Researcher: What is the starting design, and how does it sit on its target, serine O-acetyltransferase from Phocaeicola vulgatus?

The target sequence: MRCGKMGKVLPYLPPPIFSQTTLYIKMLSKNAGGGMVINHGHSVEINASCIGKNFHCFQNVTIGTTNSPIGPTIGDNVFVGAGAVIMGNIKIGNNVKIGANAIVTQDLPDNCTVVTKGSCIVRLSGEKVRIDL

The 73-residue starting minibinder: EEPYEPIFIDADGDKLIITIPKDYPQTNRFEFDGFSISIEVENNDISVEITSDDDDKKMTAEIDGDTVTFTLQ

Computed backbone of the complex, before any changes:
């Protein structure tokens, strides 16, 4: 009956001179372990040397290289929260959880959870404060 | 109440199996094994383009609903 949904943005936009890429993945197929899940695959870029089984990430994730063409080697059962960055010729172990917006530039051992330091309030009602959230 | 569908990527022998929700426009690029692959979603349809600079390499694609299966020959 009623479709209830305002579907798509109207296509006013001129054809892009640059193709807009929702998801970009570069790696050897033999180095992808299968079971990879990408929720909301917007602004996801993955340039990894190896990804094990059951990798799971959200939108706005960057996995890539830094000073070398060799990207991260990522183990099995790794979760990467939205907005996280994993960069460099580094090794991420198995069963690792990387929290949203975390920046990982060093090796991580198996069975760990990484989070960022979080935000703090530094002004409240015009006064300088420091309240960790 | 429909769950949001993720993108699934599996590898099975000489096959790369990619399942893509067709609910919104997407341009998904992959560089695997010397192939450049573009999977575009528009108007609930999937289209696929594969290129390679090496004529000795071959990869085929089969689209079945939401799933694209790439086979390295």
């Amino acid at each position: 009956m009623r479709c209830g949904k305002m579907g798509k943005v109207l296509p006013y936009l001129p054809p892009p001179i640059f193709s807009q890429t929702t998801l970009y993945i570069k790696m050897l197929s033999k180095n992808a372990g299968g079971g990879m899940v990408i929720n909301h695959g917007h602004s996801v870029e993955i340039n990894a040397s190896c990804i094990g089984k059951n990798f799971h990430c959200f939108q706005n994730v960057t996995i890539g290289t830094t000073n070398s063409p060799i990207g991260p080697t990522i183990g099995d059962n790794v979760f990467v929260g939205a907005g996280a960055v994993i960069m460099g010729n580094i090794k991420i172990g198995n069963n690792v959880k990387i929290g949203a917006n975390a920046i990982v530039t060093q090796d991580l051992p198996d069975n760990c959870t990484v989070v960022t330091k979080g935000s703090c309030i530094v002004r409240l009602s015009g006064e300088k404060v420091r309240i960790d959230l | 109440e429909e769950p949001y569908e993720p993108i699934f990527i599996d590898a099975d022998g000489d096959k790369l199996i990619i399942t893509i929700p067709k609910d919104y426009p997407q341009t998904n690029r992959f560089e695997f094994d010397g192939f450049s692959i573009s999977i575009e979603v528009e108007n609930n349809d999937i289209s696929v383009e594969i290129t390679s600079d090496d004529d000795d390499k071959k990869m085929t694609a089969e689209i079945d609903g939401d799933t694209v299966t790439f086979t390295l020959q």

Modeller: These structures and binding effects are all predictions, not measurements, and may be mistaken. Two binder strands pair with the target through backbone hydrogen bonds. One uses Ile7 and Ile9 to meet target Ile38 and Met36. The other uses Thr27, Arg29 and Glu31 to follow the target from Thr22 to Met27. Binder Phe30 and Phe32 add hydrophobic contacts along that stretch.

Researcher: What do the binder substitutions Glu1→Ser and Glu40→Asp do?

Modeller: This design is predicted to bind better and becomes the parent sequence, the base for further substitutions. Neither the N-terminal residue nor strand position 40 has a steady target contact before or after, and binder Gln26 loses its contact with target Thr22. The contacts do not explain the gain.

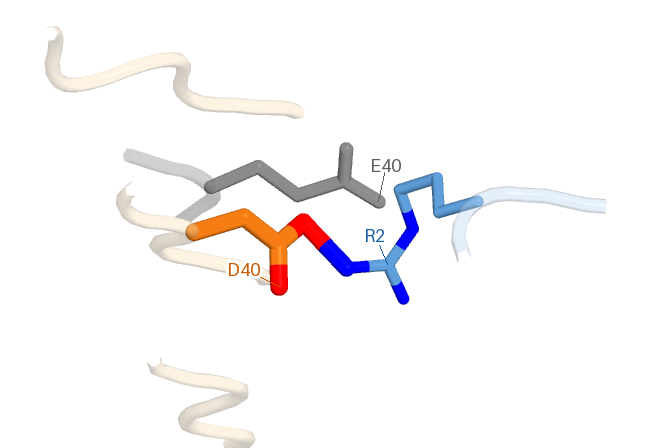
Binder Glu40→Asp is shown with target Arg2, with the old side chain gray, the new one orange and the target blue. Here and below, any dashes link polar atoms that lie close in one sampled model; a bond that most other predictions lack is treated as absent in the text.

Researcher: And Ala11→Val with Glu49→Asp?

Modeller: The pair is predicted to be beneficial, and both are carried forward. On the binder's first strand, Ala11 rests against target Ala32, whereas valine lightly brushes target Ser29, Ala32 and Gly34. Position 49 has no steady contact either way. The larger side chain may suit this patch of small residues, but neither substitution can be credited alone.

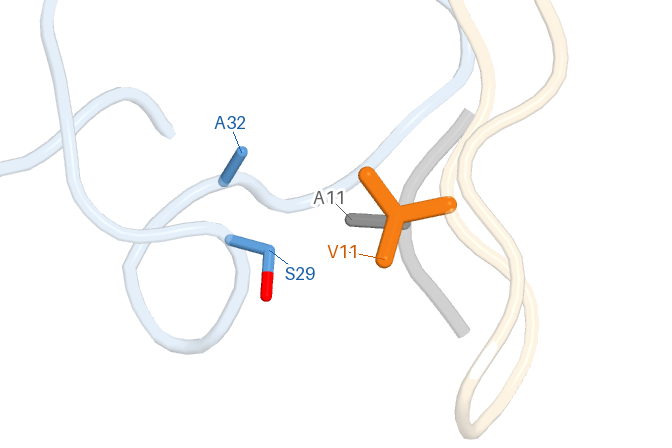
Binder Ala11→Val is shown with target Ser29 and Ala32.

Researcher: What about Asn28→Leu and Asp49→Trp?

Modeller: They are predicted to be neutral, so the parent sequence stays. Leucine meets target Leu23 as asparagine does, and the tryptophan only grazes target Lys8. The pose shifts: binder Val11 reaches target Ser29 and binder Asp33 gains a backbone hydrogen bond with target Met27, while binder Ile7 leaves Leu23. These changes may offset each other.

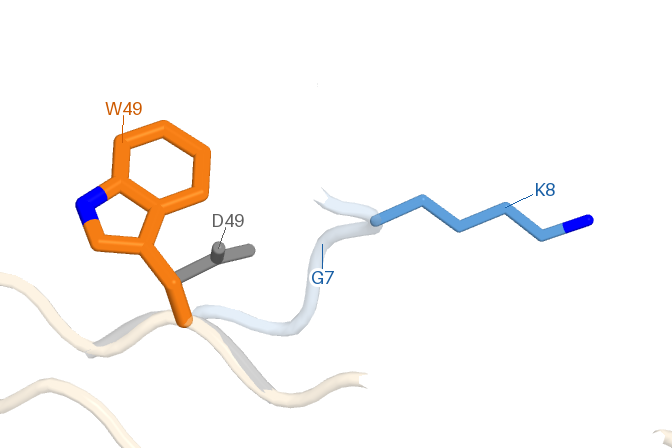
Binder Asp49→Trp is shown with target Gly7 and Lys8, with the old binder laid onto the new pose.

Researcher: What does Asp49→Glu do alone?

Modeller: Predicted binding is about the same, and aspartate stays. Neither acid holds a target contact. Since this restores the starting residue without apparent cost, Val11 probably accounts for the earlier paired gain.

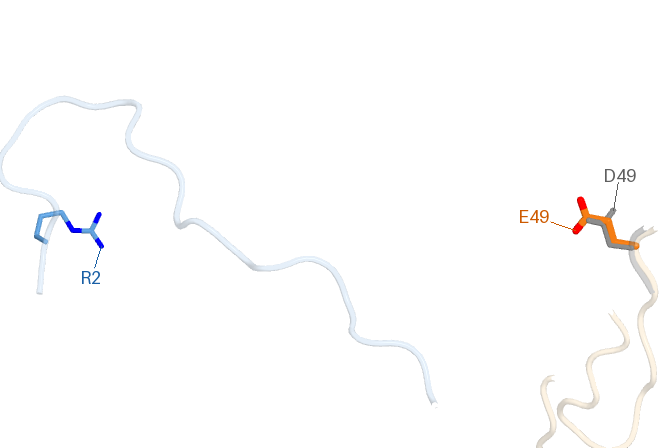
Binder Asp49→Glu is shown with target Arg2.

Researcher: How do Thr27→Asn and Ser38→Ala fare?

Modeller: The combination is predicted to be neutral and is not kept. Binder Thr27 engages the target from Gln20 to Leu23, while asparagine retains only the hydrogen bonds from its backbone to target Thr22. Binder Ile7 also loses Leu23, and strand position 38 has no steady partner either way. The remaining strand pairing may be sufficient here.

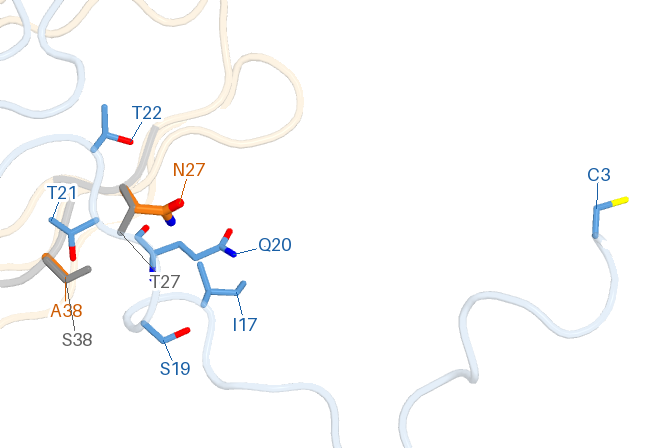
Binder Thr27→Asn and Ser38→Ala are shown with target residues including Gln20, Thr21 and Thr22.

Researcher: What happens with Phe8→Ile and Arg29→Glu?

Modeller: The design is predicted to bind worse, so the parent sequence stands. Binder Phe8 lies against target Val37, but isoleucine only skims Val37 and Met36. Glutamate at 29 preserves the backbone bonds to target Leu23 and Ile25 and adds a salt bridge to target Arg2. Losing the broad aromatic surface may outweigh that bridge, though the charge reversal could also contribute.

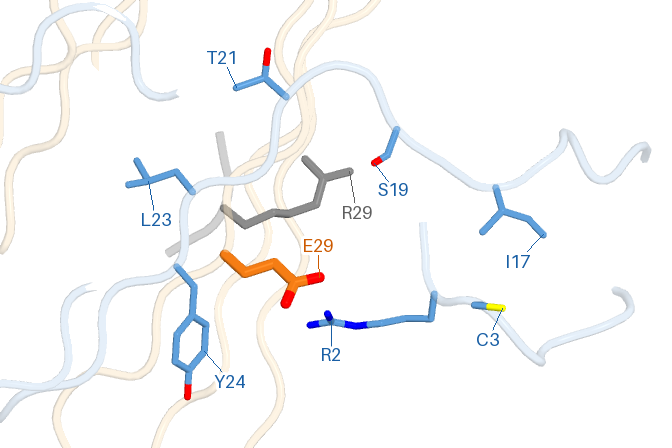
Binder Arg29→Glu is shown with target residues including Arg2, Leu23 and Tyr24.

Researcher: And Pro6→Ala with Ser38→Met?

Modeller: Their effect is predicted to be neutral, and neither is retained. In the binder's opening loop, alanine keeps proline's contact with target Asn39 but loses Val37; position 38 still has no steady partner. Binder Glu5 and Gln26 gain hydrogen bonds to the backbone of target His40 and Gly41, perhaps compensating for packing also lost by binder Tyr4, Ile7 and Asn28.

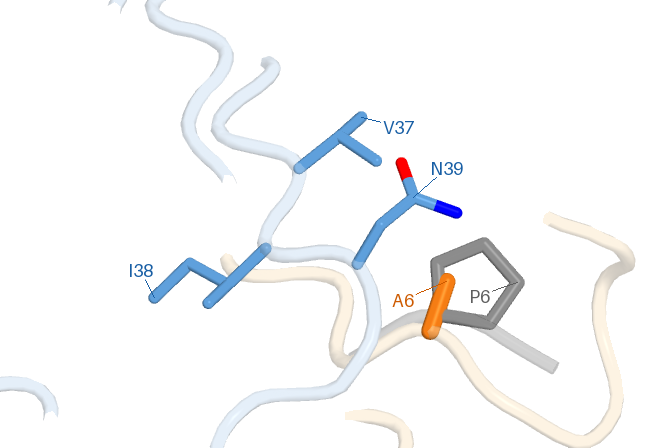
Binder Pro6→Ala is shown with target Val37, Ile38 and Asn39, with the old binder laid onto the new pose.

Researcher: What about Phe32→Met?

Modeller: It is predicted to bind better, and Met32 joins the parent sequence. At this strand position, phenylalanine contacts target Ile25, Met27 and Ser29, while methionine keeps Met27 and Ser29. Binder Glu31 also loses its hydrogen bond to target Tyr24. Added contacts therefore cannot explain the gain; a flexible hydrophobic chain may simply fit more comfortably than a rigid ring.

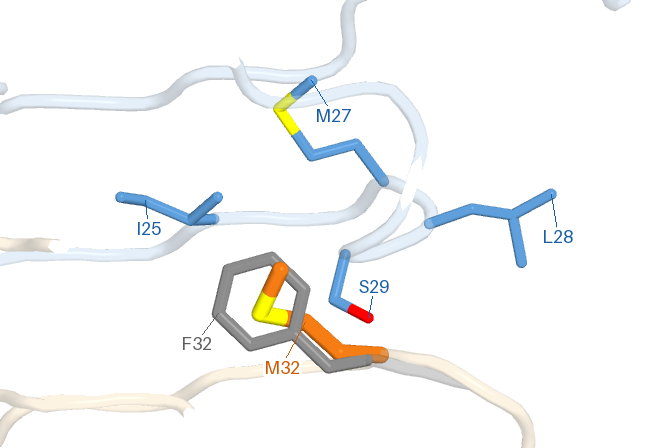
Binder Phe32→Met is shown with target Ile25, Met27, Leu28 and Ser29.

Researcher: What do Glu2→Pro and Tyr24→Glu do?

Modeller: These loop substitutions are predicted to be neutral and are set aside. Proline makes glancing contact with target His40, where Glu2 has no steady partner. Position 24 trades aromatic packing against target His42 for a hydrogen bond to it, possibly an even exchange. Binder Asn28 gains a hydrogen bond to the backbone of target Leu23.

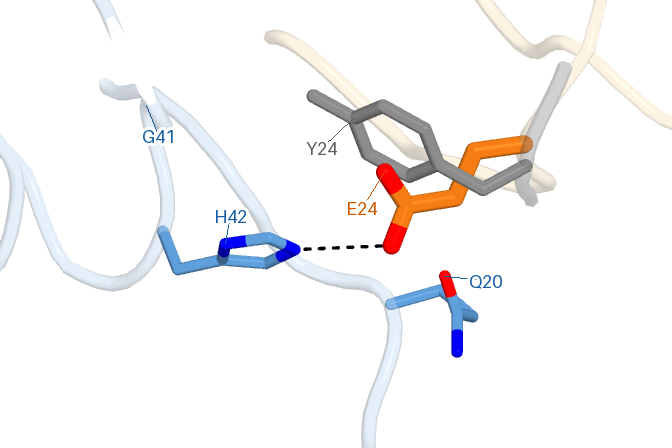
Binder Tyr24→Glu is shown with target Gln20, Gly41 and His42.

Researcher: How about Gln26→Ala with Met32→Gly?

Modeller: That pair is predicted to be deleterious and is dropped. Alanine keeps glutamine's contact with target Thr22. Glycine gives up methionine's packing against target Met27 and Ser29, leaving faint contact with Met27 and Leu28, and new contacts elsewhere do not compensate. Glycine lacks a side chain and tends to destabilize strands, making it the likelier cause, although it is not isolated here.

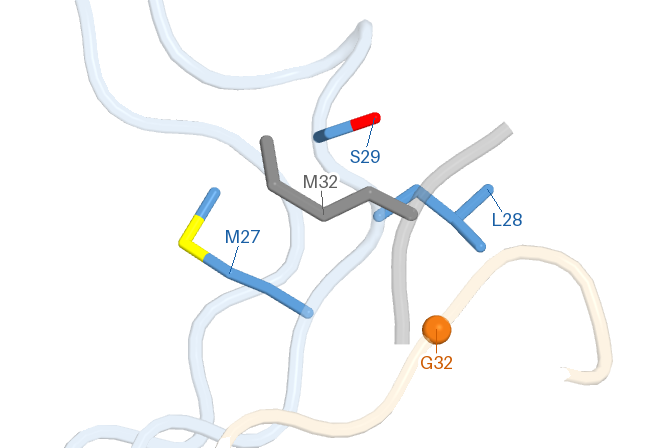
Binder Met32→Gly is shown with target Met27, Leu28 and Ser29.

Researcher: And Asp14→Asn with Tyr24→Glu?

Modeller: The design is predicted to bind about as well as the parent sequence, which stays. Loop position 14 has no steady target contact in either form. Glutamate at 24 loses tyrosine's contact with target His42, while binder Asn28 again bonds to the backbone of target Leu23.

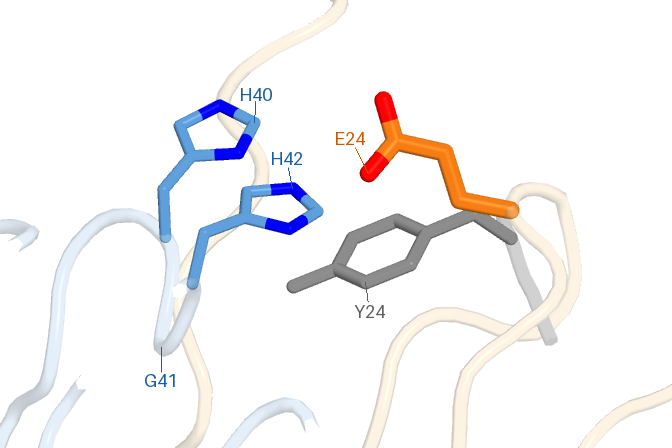
Binder Tyr24→Glu is shown with target His40, Gly41 and His42.

Researcher: What does Tyr24→Glu do by itself?

Modeller: Alone it is also predicted to be neutral, and tyrosine stays. The packing against target His42 gives way to a light touch on His40, and binder Asn28 gains the same hydrogen bond. Either the ring contributes little or that bond makes up for it.

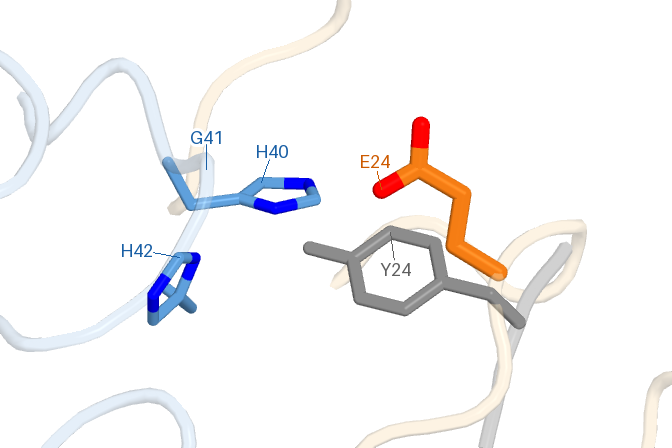
Binder Tyr24→Glu appears with target His40, Gly41 and His42.

Researcher: What if Tyr24→Glu comes with Asn44→Gly?

Modeller: No real change in binding is predicted, so neither is adopted. Glutamate only grazes target His42, and the bond from binder Asn28 reappears. Loop position 44 has no steady target contact before or after, which may be why glycine is tolerated there.

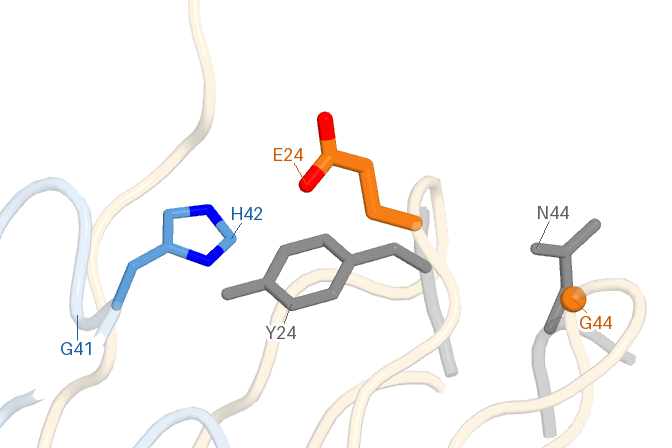
Binder Tyr24→Glu and Asn44→Gly are shown with target Gly41 and His42.

Researcher: And Asp14→Asn alone?

Modeller: It is predicted to be neutral and is not carried forward. Neither residue steadily engages the target, so this loop's charge seems to matter little.

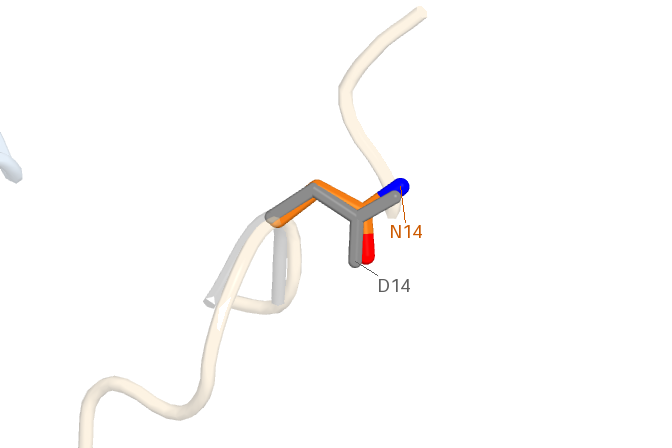
Binder Asp14→Asn is shown, with no target residue close enough to draw.

Researcher: How do Ile9→Arg and Asn28→His fare?

Modeller: This design is predicted to bind far worse and is discarded. In the parent sequence, Ile9 pairs with the backbone of target Gly35 and Met36 and nestles against Met36, while Asn28 meets target Leu23. The variant cannot be placed reliably, so its contacts are unknown. A charged arginine in a hydrophobic site is a plausible cause, but histidine may share responsibility.

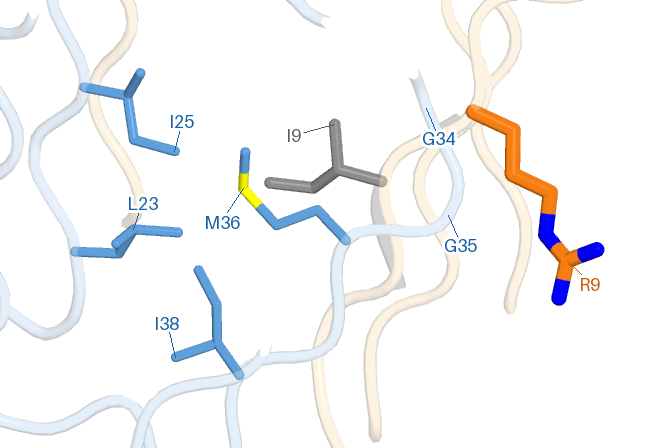
Binder Ile9→Arg is laid onto the earlier design's pose, with target residues including Leu23, Ile25, Met36 and Ile38.

Researcher: What about Asp56→Asn?

Modeller: The substitution is predicted to be neutral, leaving the parent sequence unchanged. This loop position has no steady target contact as either acid or amide.

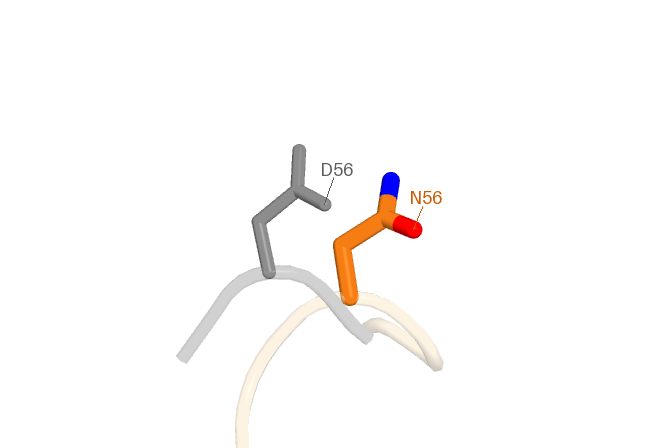
Binder Asp56→Asn is shown, with no target residue close enough to draw.

Researcher: Which design is best overall?

Modeller: The one carrying Glu1→Ser, Ala11→Val, Phe32→Met, Glu40→Asp and Glu49→Asp. It is predicted to bind far better than the start, with a confidently modelled interface.

Its sequence: SEPYEPIFIDVDGDKLIITIPKDYPQTNRFEMDGFSISIDVENNDISVDITSDDDDKKMTAEIDGDTVTFTLQ

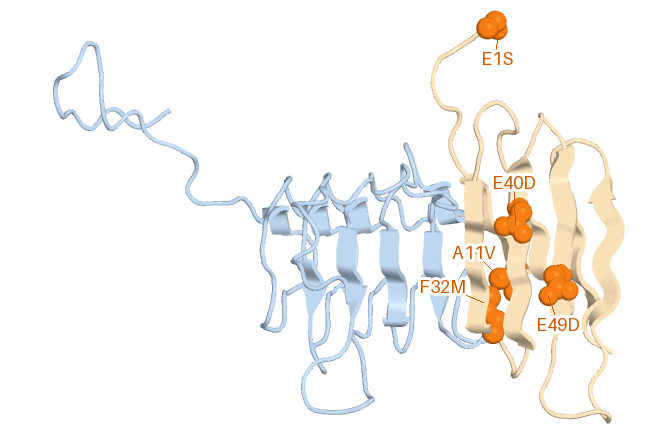
The final complex is shown with the target pale blue, the binder pale orange and side chains that differ from the start as orange spheres.

Researcher: What does this target want from a binder?

Modeller: The predictions favor two paired strands, with binder positions 7 to 10 along target Gly35 to Ile38, and binder positions 27 to 31 along target Gln20 to Met27. Binder Ile7, Phe8, Ile9 and Phe30 supply hydrophobic packing, and binder Asp33 hydrogen-bonds to target Ser29. Of these, Ile7, Phe30 and Asp33 are never varied, so their roles rest on contacts alone.

The clearest predicted preference is methionine over phenylalanine at binder position 32, with valine probably preferable to alanine at 11. Binder positions 14, 24, 38, 44, 49 and 56 tolerate the substitutions tried. On the less certain evidence of paired substitutions, the predictions favor keeping an aromatic ring at 8, a hydrophobic residue at 9 and a substantial side chain at 32, and avoiding arginine at 9 and glycine at 32.